**A nanobody on a helical face of a YdeI/OmpD-associated family protein**

Target, a bacterial YdeI/OmpD-associated family protein (possibly one domain of it): MQAAKRLSKVPRYIQDALKKRPAARRQFESLAPSHRRRYVMWIDSTKRQETKVPRLEQALRLLTAGKQLGLK
Starting binder, a nanobody: QVQLVESGGGLVQAGGSLRLSCGASGTILSDYITGWYRQASGKQRELVASIISEEGKMYADSVKGRFTISRDNAKNTVYLQMNSLKPEDTAVYYCKAVDLSSDYMPDYWGQGTQVTVSS

Co-folded model of the target and the binder:
Amino acid sequence: MQAAKRLSKVPRYIQDALKKRPAARRQFESLAPSHRRRYVMWIDSTKRQETKVPRLEQALRLLTAGKQLGLK
Amino acid sequence: QVQLVESGGGLVQAGGSLRLSCGASGTILSDYITGWYRQASGKQRELVASIISEEGKMYADSVKGRFTISRDNAKNTVYLQMNSLKPEDTAVYYCKAVDLSSDYMPDYWGQGTQVTVSS
């Protein structure tokens, strides 16, 4: 498996939300790759769509506040 | 200030269709996550469909293939097209919008519109 495919795994709905919130996008892009993957997995790993939406909203708030997901 | 107003609810027989509208005033929905939630009597409010962008639409498993969410930016309105309605779709339907462009990401809810599906 090529490393580039792992880096392209940001789901489109997450990308689209980040485009609409530049402050969160800048913080997301400044993260190391492992931290970016952790955000994506926390949002997207749940099976229920109704859980993904509030997780996306929370992730966007944490990114804008400059906080790390669970890494205090 | 920001107001969301739902419309299009009503009584319909099973197998029928309705189109719900969520119109916004005081803001422009294009920078929002907008969604439809429903609450049946005695149950918790649940997500039905959400739209971030044309390619960012999400649906509860119970409505996939039957419901379609869409946004008309010119009318500042989000729609829920509900086809093949079942009695279990009976609920109050609420529009929710989360402002992605604001520093605080405030969310807003409409007052709700009743959908009743009879057998």
């Amino acid at each position: 498996m090529q490393a580039a495919k792992r880096l392209s795994k940001v789901p489109r709905y997450i990308q689209d939300a980040l485009k609409k919130r530049p402050a969160a996008r800048r913080q997301f892009e400044s993260l190391a790759p492992s931290h970016r993957r952790r955000y994506v997995m926390w949002i997207d790993s749940t099976k229920r769509q109704e859980t993904k939406v509030p997780r996306l909203e929370q992730a966007l708030r944490l990114l804008t506040a400059g906080k790390q997901l669970g890494l205090k | 200030q920001v107001q969301l107003v739902e419309s299009g609810g009503g009584l319909v027989q099973a197998g029928g269709s309705l189109r719900l509208s969520c119109g916004a005033s005081g803001t422009i929905l294009s920078d929002y996550i907008t969604g439809w939630y429903r609450q049946a009597s005695g149950k918790q409010r649940e997500l039905v469909a959400s739209i971030i962008s044309e390619e960012g639409k999400m649906y509860a498993d119970s409505v996939k293939g039957r419901f379609t969410i869409s946004r008309d930016n010119a009318k500042n309105t989000v729609y829920l097209q509900m086809n093949s309605l079942k009695p279990e779709d009976t609920a109050v339907y609420y529009c929710k919008a989360v402002d992605l462009s604001s520093d605080y990401m405030p969310d807003y809810w409409g007052q709700g519109t009743q959908v009743t599906v009879s057998s």

The binding site lies mostly on helices and is built from two stretches of the target, residues 12 to 21 and 47 to 61. It mixes nonpolar surface (Tyr13, Ala17, Val53, Leu56, Leu60) with many charges: Arg12, Lys20, Arg21, Lys52 and Arg61 are positive, while Asp16, Glu50 and Glu57 are negative. In the starting model, the binder's Ile52 lay against the target's Tyr13, Asp16, Ala17 and Lys20, and its Glu55 formed a salt bridge with the target's Arg12. Binder Lys96 paired with target Glu57, and binder Met105 covered target Arg21, Glu57, Leu60 and Arg61. Structures and outcomes alike were computed, not measured: a structure prediction model's confidence in the interface stood in for the effect of each sequence change. Each round altered the best design so far, called the baseline.

The first round combined I52D + G56A + Y104L. Ile52, in CDR2, made the broad contact just described; Gly56 only grazed the target's Tyr13 and Asp16, and Tyr104, in CDR3, grazed target Arg61. Predicted binding strength for the variant seemed far lower than for the baseline, which stayed unchanged. The model gave no placement of this variant that could be trusted, so its new contacts are unknown. A likely factor is that Asp52 would put a negative charge on a largely nonpolar contact and near the target's own Asp16.

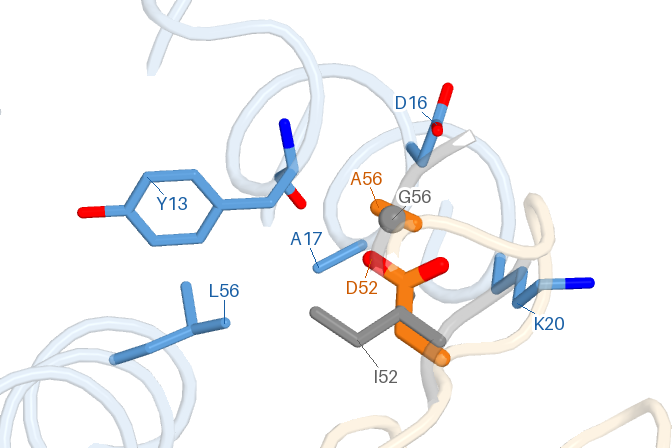
Close-up of I52D and G56A, laid onto the earlier design's pose, with the old side chains gray, the new ones orange and target residues Tyr13, Asp16, Ala17, Lys20 and Leu56 blue. Here and below, any dashes link polar atoms that lie close in one sampled model; the description keeps to bonds found in a majority of the models.

The second round tested S30Y + V98E. Ser30, in CDR1, held target Lys20 through a backbone hydrogen bond, and Val98, in CDR3, lightly touched target Glu57 and Arg61. Per the model, the pair probably impaired recognition of the target severely, and the baseline was kept. Again no reliable pose emerged. Glu98 would bring a negative charge close to the target's Glu57, which may have contributed, but the two mutations were not separated.

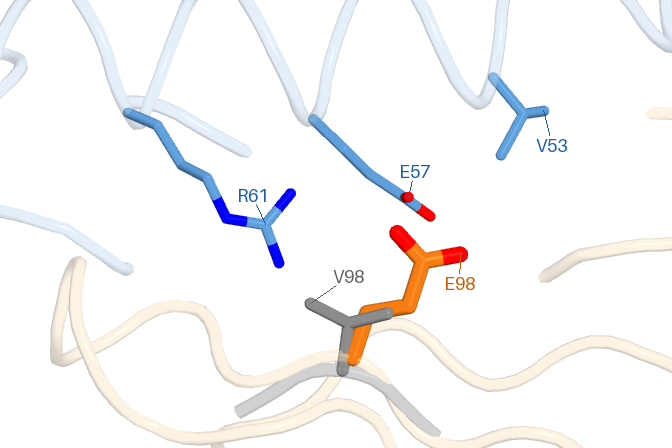
Close-up of V98E, laid onto the earlier design's pose, with target residues Val53, Glu57 and Arg61.

The third round joined I52L + E55D + V98F + S102T. Ile52 and Glu55 made the contacts already described, Val98 grazed target Glu57 and Arg61, and Ser102 gave a backbone hydrogen bond to target Arg21. Judged against the baseline, the variant's predicted hold on the target was looser, so it was not carried forward. Leu52 kept only target Asp16 and Ala17, and Asp55 lost its steady contact with Arg12. Phe98 gained contact with target Glu57, Leu60 and Arg61, while Thr102 kept its backbone bond. The shorter acid at 55 probably reached Arg12 less well.

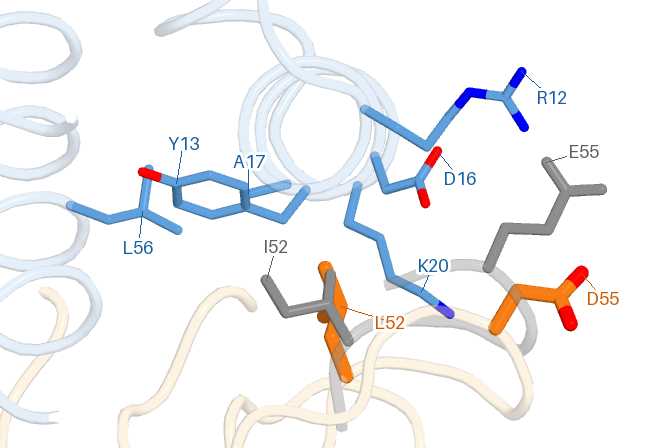
Close-up of I52L and E55D, with target residues Arg12, Tyr13, Asp16, Ala17, Lys20 and Leu56.

The fourth round changed two neighbors in CDR2, M58I + Y59N. Met58 lay against the target's Tyr13, Gln49 and Lys52, while Tyr59 only brushed Gln49. As a result of the pair, predicted affinity increased, and the variant became the new baseline. Ile58 kept Tyr13 and Gln49 but exchanged Lys52 for Val53; Asn59 still only brushed Gln49. Nearby, binder Ala60 and Asp61 both gained contact with target Glu50, the latter through a backbone hydrogen bond. The compact, nonpolar isoleucine probably suited Val53, though the share owed to Asn59 is unknown.

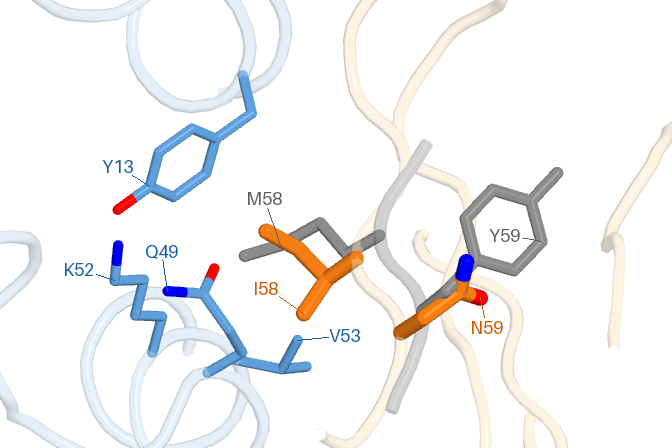
Close-up of M58I and Y59N, with target residues Tyr13, Gln49, Lys52 and Val53.

The fifth round brought S30D + I33L + S102G + D103V. Ser30 and Ser102 offered backbone hydrogen bonds to target Lys20 and Arg21 respectively, Ile33 packed against target Leu56, and Asp103 barely met Arg21. Computed against the baseline, the outcome was positive for binding, and all four mutations were carried forward. Asp30 and Gly102 kept the backbone bonds, Val103 gained one to Arg21, and Leu33 moved to target Glu57. The unchanged binder Asp31 now formed a salt bridge with Lys20. More negative charge around Lys20 may have helped, but the four changes cannot be ranked.

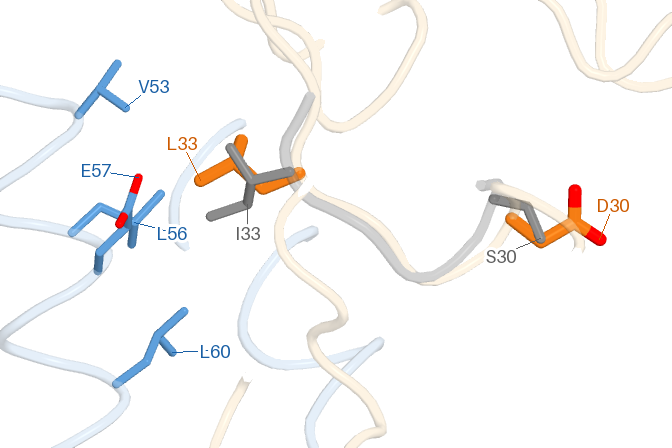
Close-up of I33L and S30D, with target residues Val53, Leu56, Glu57 and Leu60.

The sixth round combined S50D + I52R + E55L, all in CDR2. Ser50 touched target Val53, Ile52 covered Tyr13, Asp16, Ala17 and Lys20, and Glu55 paired with Arg12 while lying uneasily close to Asp16. Predicted binding strength for this variant seemed far lower than for the baseline, which remained in place. The model could not settle on a dependable pose. One plausible cause is misplaced charge: Arg52 would be set near the target's Lys20, while Leu55 could no longer pair with Arg12.

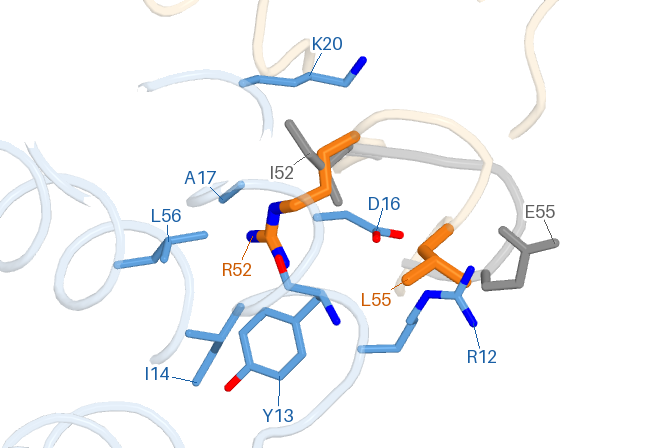
Close-up of I52R and E55L, laid onto the earlier design's pose, with target residues Arg12, Tyr13, Ile14, Asp16, Ala17, Lys20 and Leu56.

The seventh round introduced I52W + S53Y + V98N + L100W. Besides Ile52 and the lightly placed Val98, it altered Ser53, which hydrogen-bonded to target Asp16, and Leu100, which packed against target Ala17 and Lys20 and gave a backbone hydrogen bond to Arg21. Per the model, the set probably impaired recognition of the target severely, and the baseline stood. No trustworthy arrangement was found. Three large aromatic rings in place of smaller side chains probably crowded a close-fitting surface.

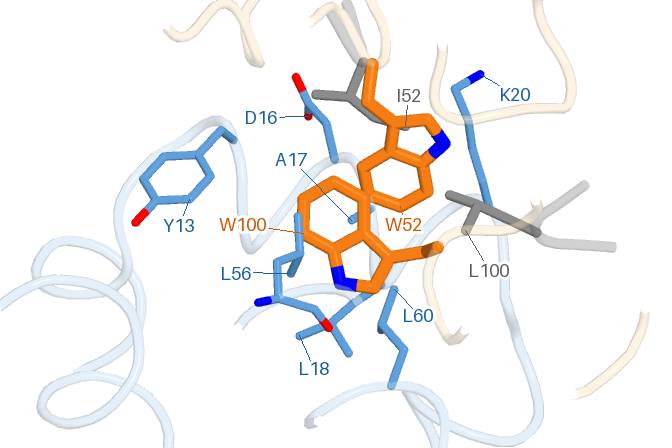
Close-up of I52W and L100W, laid onto the earlier design's pose, with target residues Tyr13, Asp16, Ala17, Leu18, Lys20, Leu56 and Leu60.

The eighth round tried S53N + E55P + Y104M. Ser53 was bonded to target Asp16, Glu55 to target Arg12, and Tyr104 offered a backbone hydrogen bond to target Arg61. Judged against the baseline, the variant's predicted hold on the target was much looser, and it was set aside. Its pose was too uncertain to read contacts from. Proline has no charge with which to replace the Glu55 salt bridge, a probable part of the loss.

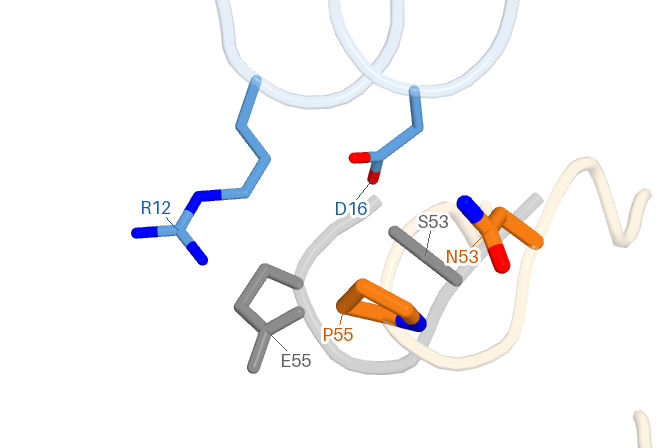
Close-up of S53N and E55P, with target residues Arg12 and Asp16.

The ninth round paired D31N + K57R. Asp31 held the salt bridge to target Lys20, whereas Lys57 had no steady contact with the target. As a result of these mutations, predicted affinity held about level, and the baseline was retained. Asn31 merely grazed Lys20, and Arg57 stayed clear of the target, as lysine had. Asparagine carries no charge, so the salt bridge was lost; the model apparently placed little weight on it in this setting.

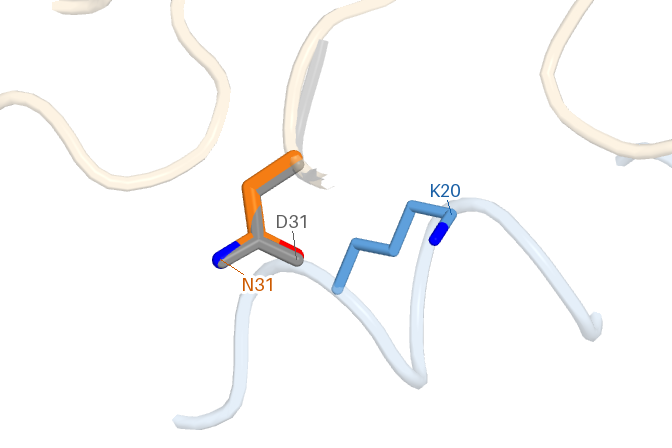
Close-up of D31N, with target residue Lys20.

The tenth round assembled D30S + G56S + I58M + S101G. Asp30 gave its backbone bond to target Lys20, Gly56 grazed Tyr13 and Asp16, Ile58 packed against Tyr13, Gln49 and Val53, and Ser101 skimmed Lys20 and Arg21. Computed against the baseline, the outcome was negative for binding, and nothing was carried forward. Ser56 actually gained a hydrogen bond to target Asp16, and Met58 added Lys52 to its contacts. Ser30 kept its backbone bond, Gly101 its light touch. The contacts therefore do not explain the loss, although removing the negative charge of Asp30 near Lys20 may have played a part.

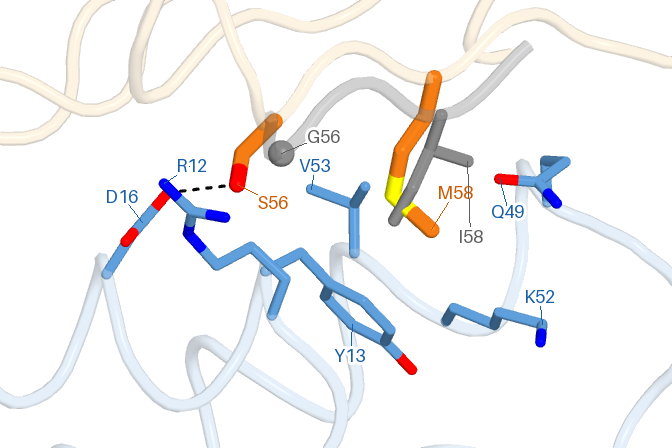
Close-up of I58M and G56S, with target residues Arg12, Tyr13, Asp16, Gln49, Lys52 and Val53.

The eleventh round changed two CDR3 residues, L100I + M105Q. Leu100 packed against target Ala17 and Lys20, and Met105 spanned Arg21, Glu57, Leu60 and Arg61, with a backbone hydrogen bond to Arg61. Predicted binding strength for the pair seemed far lower than for the baseline, which was kept. Ile100 retained its backbone bond to Arg21 but shifted its packing to Leu60, and Gln105 only grazed Arg61. Polar glutamine was probably a poor substitute for methionine beside nonpolar Leu60.

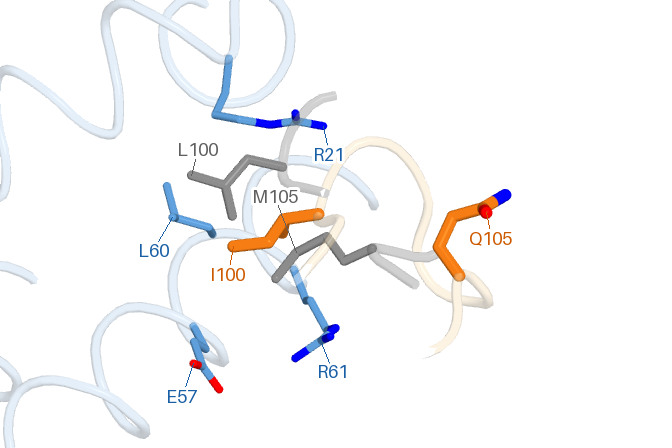
Close-up of L100I and M105Q, with the old binder laid onto the new pose and target residues Arg21, Glu57, Leu60 and Arg61.

The twelfth round altered adjoining CDR3 positions, S101G + G102Y. Ser101 skimmed target Lys20 and Arg21, and Gly102 supplied a backbone hydrogen bond to Arg21. Per the model, the pair probably impaired recognition of the target severely, so the baseline did not change. Tyr102 kept the backbone bond and Gly101 still brushed Lys20, but the distant salt bridge between binder Glu55 and target Arg12 disappeared. The bulk of tyrosine where glycine had been may have disturbed the fit.

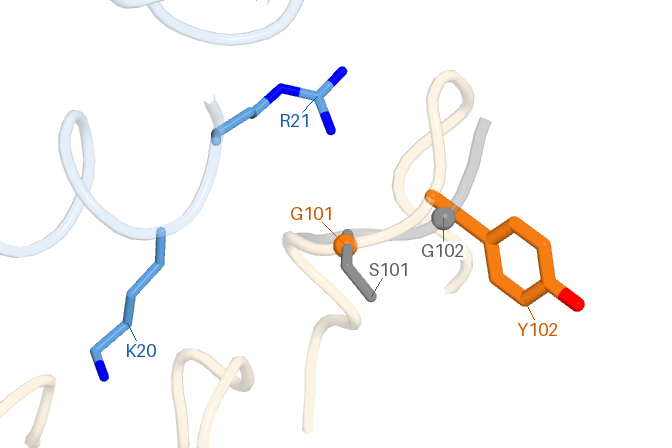
Close-up of G102Y and S101G, with target residues Lys20 and Arg21.

The thirteenth round exchanged mainly nonpolar groups: S50F + I52V + I58L + V98I. Ser50 touched target Val53, Ile52 and Ile58 made their usual CDR2 contacts, and Val98 grazed Glu57 and Arg61. Judged against the baseline, the variant's predicted hold on the target was looser, and it was dropped. Phe50 still met Val53, and Val52 kept all four of isoleucine's partners. Ile98 packed against Glu57, but Leu58 lost Gln49 and Val53 while gaining Lys52. The different shape of leucine probably suited the surface at Val53 less well.

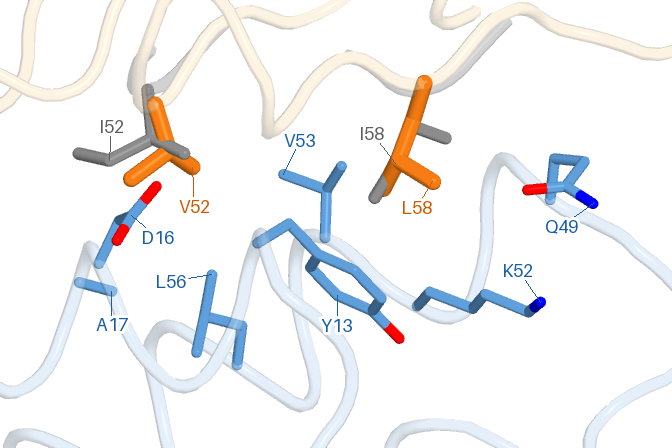
Close-up of I52V and I58L, with target residues Tyr13, Asp16, Ala17, Gln49, Lys52, Val53 and Leu56.

The fourteenth round combined S53F + N59G + L100V. Ser53 hydrogen-bonded to target Asp16, Asn59 brushed Gln49, and Leu100 packed against Ala17 and Lys20. As a result of the three mutations, predicted affinity decreased sharply, and the baseline remained. No confident placement was available for comparison. Phenylalanine's side chain cannot make the hydrogen bond that serine made to Asp16, which probably counted against the variant.

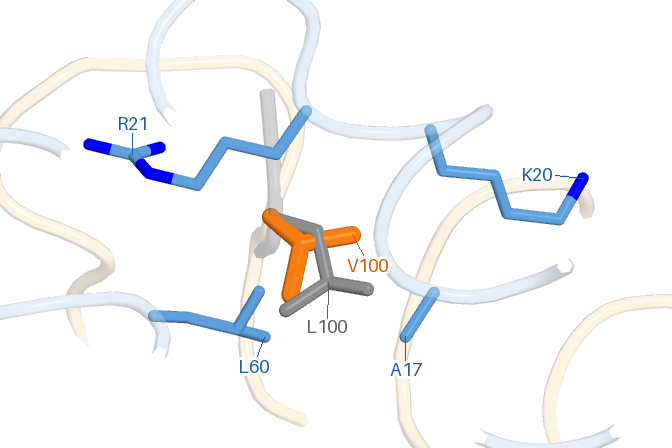
Close-up of L100V, laid onto the earlier design's pose, with target residues Ala17, Lys20, Arg21 and Leu60.

The fifteenth round tested I28T + K96R + P106R. Lys96 held a salt bridge with target Glu57, while Ile28 and Pro106 had no steady contact with the target. Computed against the baseline, the outcome was positive for binding, and the variant became the new baseline. Arg96 preserved the salt bridge, though it also lay near the like-charged target Arg61. Thr28 and Arg106 remained out of contact, and binder Tyr104 lost its backbone bond to Arg61. These contacts do not account for the gain.

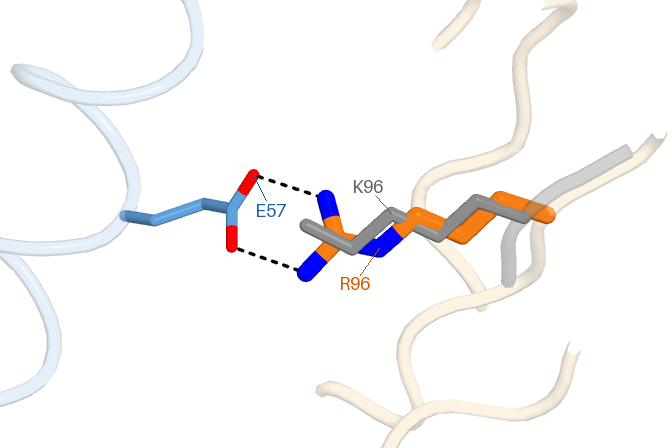
Close-up of K96R, with target residue Glu57.

The sixteenth round made D31A + Y104F + M105G. Asp31 paired with target Lys20, Tyr104 grazed Arg21, and Met105 held its broad contact with Arg21, Glu57, Leu60 and Arg61. Predicted binding strength for the variant seemed far lower than for the baseline, which stood. Ala31 formed a backbone hydrogen bond to Arg21, Phe104 lost contact, and Gly105 merely touched Arg61. Binder Leu100 left Ala17 and Lys20 for Arg21, Glu57 and Leu60. Glycine has no side chain to fill methionine's place, a likely contributor.

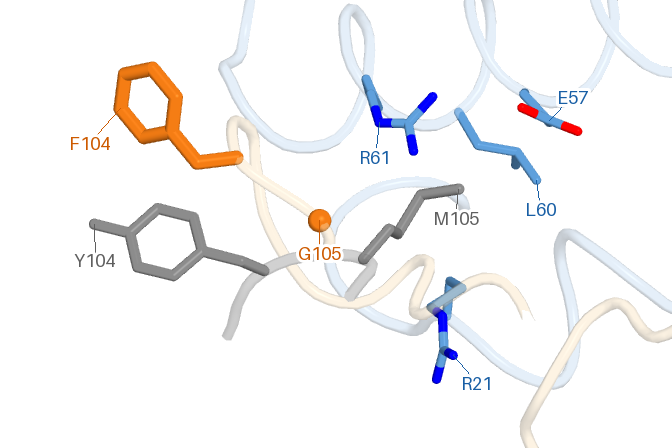
Close-up of M105G and Y104F, with target residues Arg21, Glu57, Leu60 and Arg61.

The seventeenth round paired I58K + R96K. Ile58 packed against target Tyr13, Gln49 and Val53, and Arg96 formed the salt bridge to Glu57. Per the model, the pair probably impaired recognition of the target, and it was not adopted. Lys58 still met Tyr13 and Val53 and gained a hydrogen bond to Gln49, but its charge lay close to the target's Lys52. Lys96 kept the salt bridge. Repulsion between Lys58 and Lys52 offers a reasonable explanation.

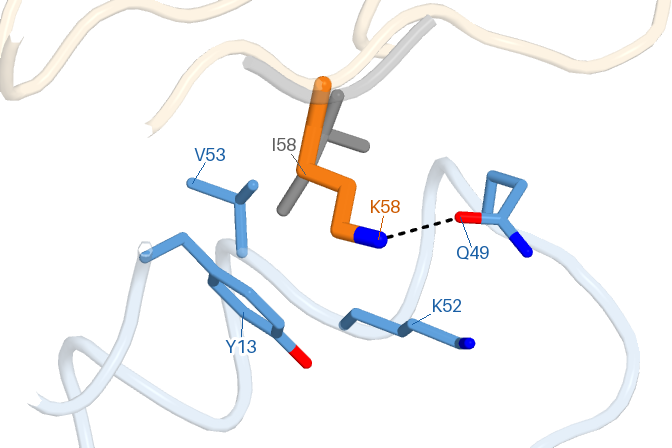
Close-up of I58K, with target residues Tyr13, Gln49, Lys52 and Val53.

The eighteenth round set I58K beside two other changes, D30S + I58K + G102S. Asp30 and Gly102 gave backbone hydrogen bonds to target Lys20 and Arg21, and Ile58 made its usual contacts. Judged against the baseline, the variant's predicted hold on the target was much looser, so the baseline was kept. Ser30 and Ser102 retained their backbone bonds, and Lys58 again touched Tyr13 and Val53 and bonded to Gln49. Charged lysine probably suited this partly nonpolar spot poorly, but the contacts do not show why the loss was so large.

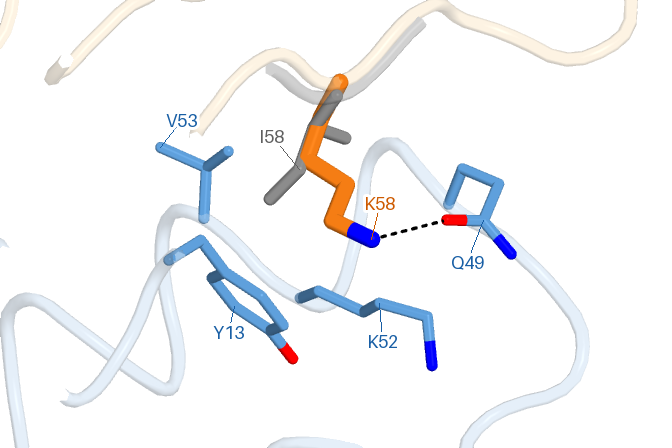
Close-up of I58K, with target residues Tyr13, Gln49, Lys52 and Val53.

The nineteenth round brought together L33T + S50Y + I52K + E55D. Leu33 packed against target Glu57, Ser50 barely met Val53, Ile52 covered Tyr13, Asp16, Ala17 and Lys20, and Glu55 paired with Arg12. As a result of the four mutations, predicted affinity decreased sharply, leaving the baseline in place. The model offered no pose firm enough to interpret. Lys52 would place a positive charge near the target's Lys20, one probable source of trouble.

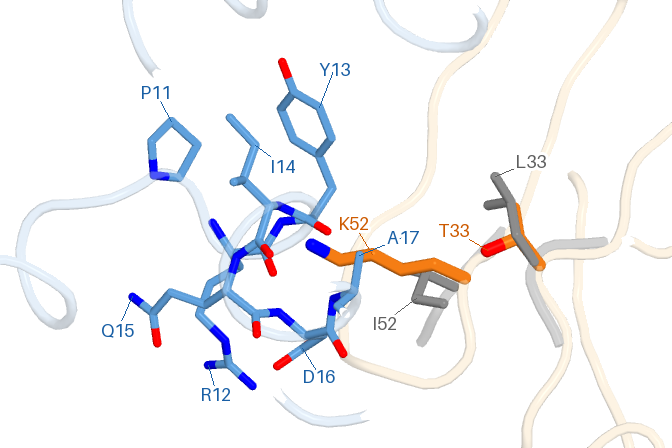
Close-up of I52K and L33T, laid onto the earlier design's pose, with target residues Pro11, Arg12, Tyr13, Ile14, Gln15, Asp16 and Ala17.

The overall best was therefore the design from the fifteenth round, with predicted binding far stronger than that of the starting nanobody. It carried I28T + S30D + I33L + M58I + Y59N + K96R + S102G + D103V + P106R.

Final binder: QVQLVESGGGLVQAGGSLRLSCGASGTTLDDYLTGWYRQASGKQRELVASIISEEGKINADSVKGRFTISRDNAKNTVYLQMNSLKPEDTAVYYCRAVDLSGVYMRDYWGQGTQVTVSS

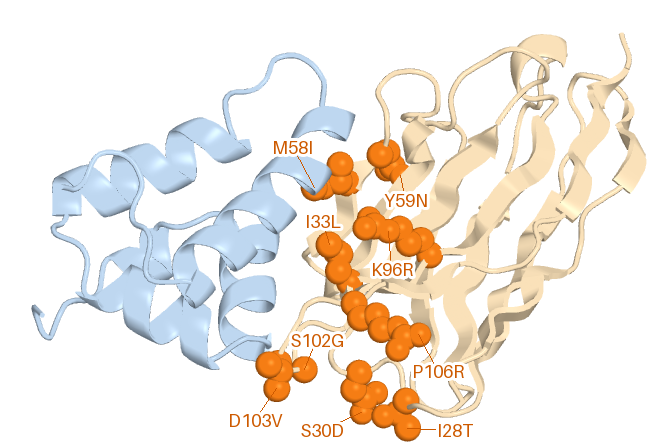
The whole final complex, with the target pale blue, the binder pale orange and the side chains that differ from the start shown as orange spheres.

What this target wants, so far as the predictions show, is a compact nonpolar core framed by well-placed charges. At binder position 52 they favor isoleucine against Tyr13, Asp16, Ala17 and Lys20; every group containing Asp, Arg, Lys or Trp there fell far behind. Valine kept the same contacts, but its group also lost. Position 58 favors isoleucine over Met, Leu or Lys, and positions 100 and 105 favor the original Leu and Met, with no replacement tried at either appearing in a winning group.

Among the charged and polar contacts, position 55 favors glutamate, long enough to pair with Arg12, and position 53 favors small serine, bonded to Asp16. Position 96 calls for a positive side chain facing Glu57; arginine came in with a gain, but lysine made the same salt bridge. Acid near Lys20 looks useful at position 30, while the salt bridge from position 31 seems dispensable. At 102, glycine is favored, although the backbone bond to Arg21 survived every substitution there. The features to avoid are charge at 52, bulky aromatics at 52, 53 or 102, and the loss of Glu55. Most mutations were tested in groups, so these remain predicted preferences, not isolated effects.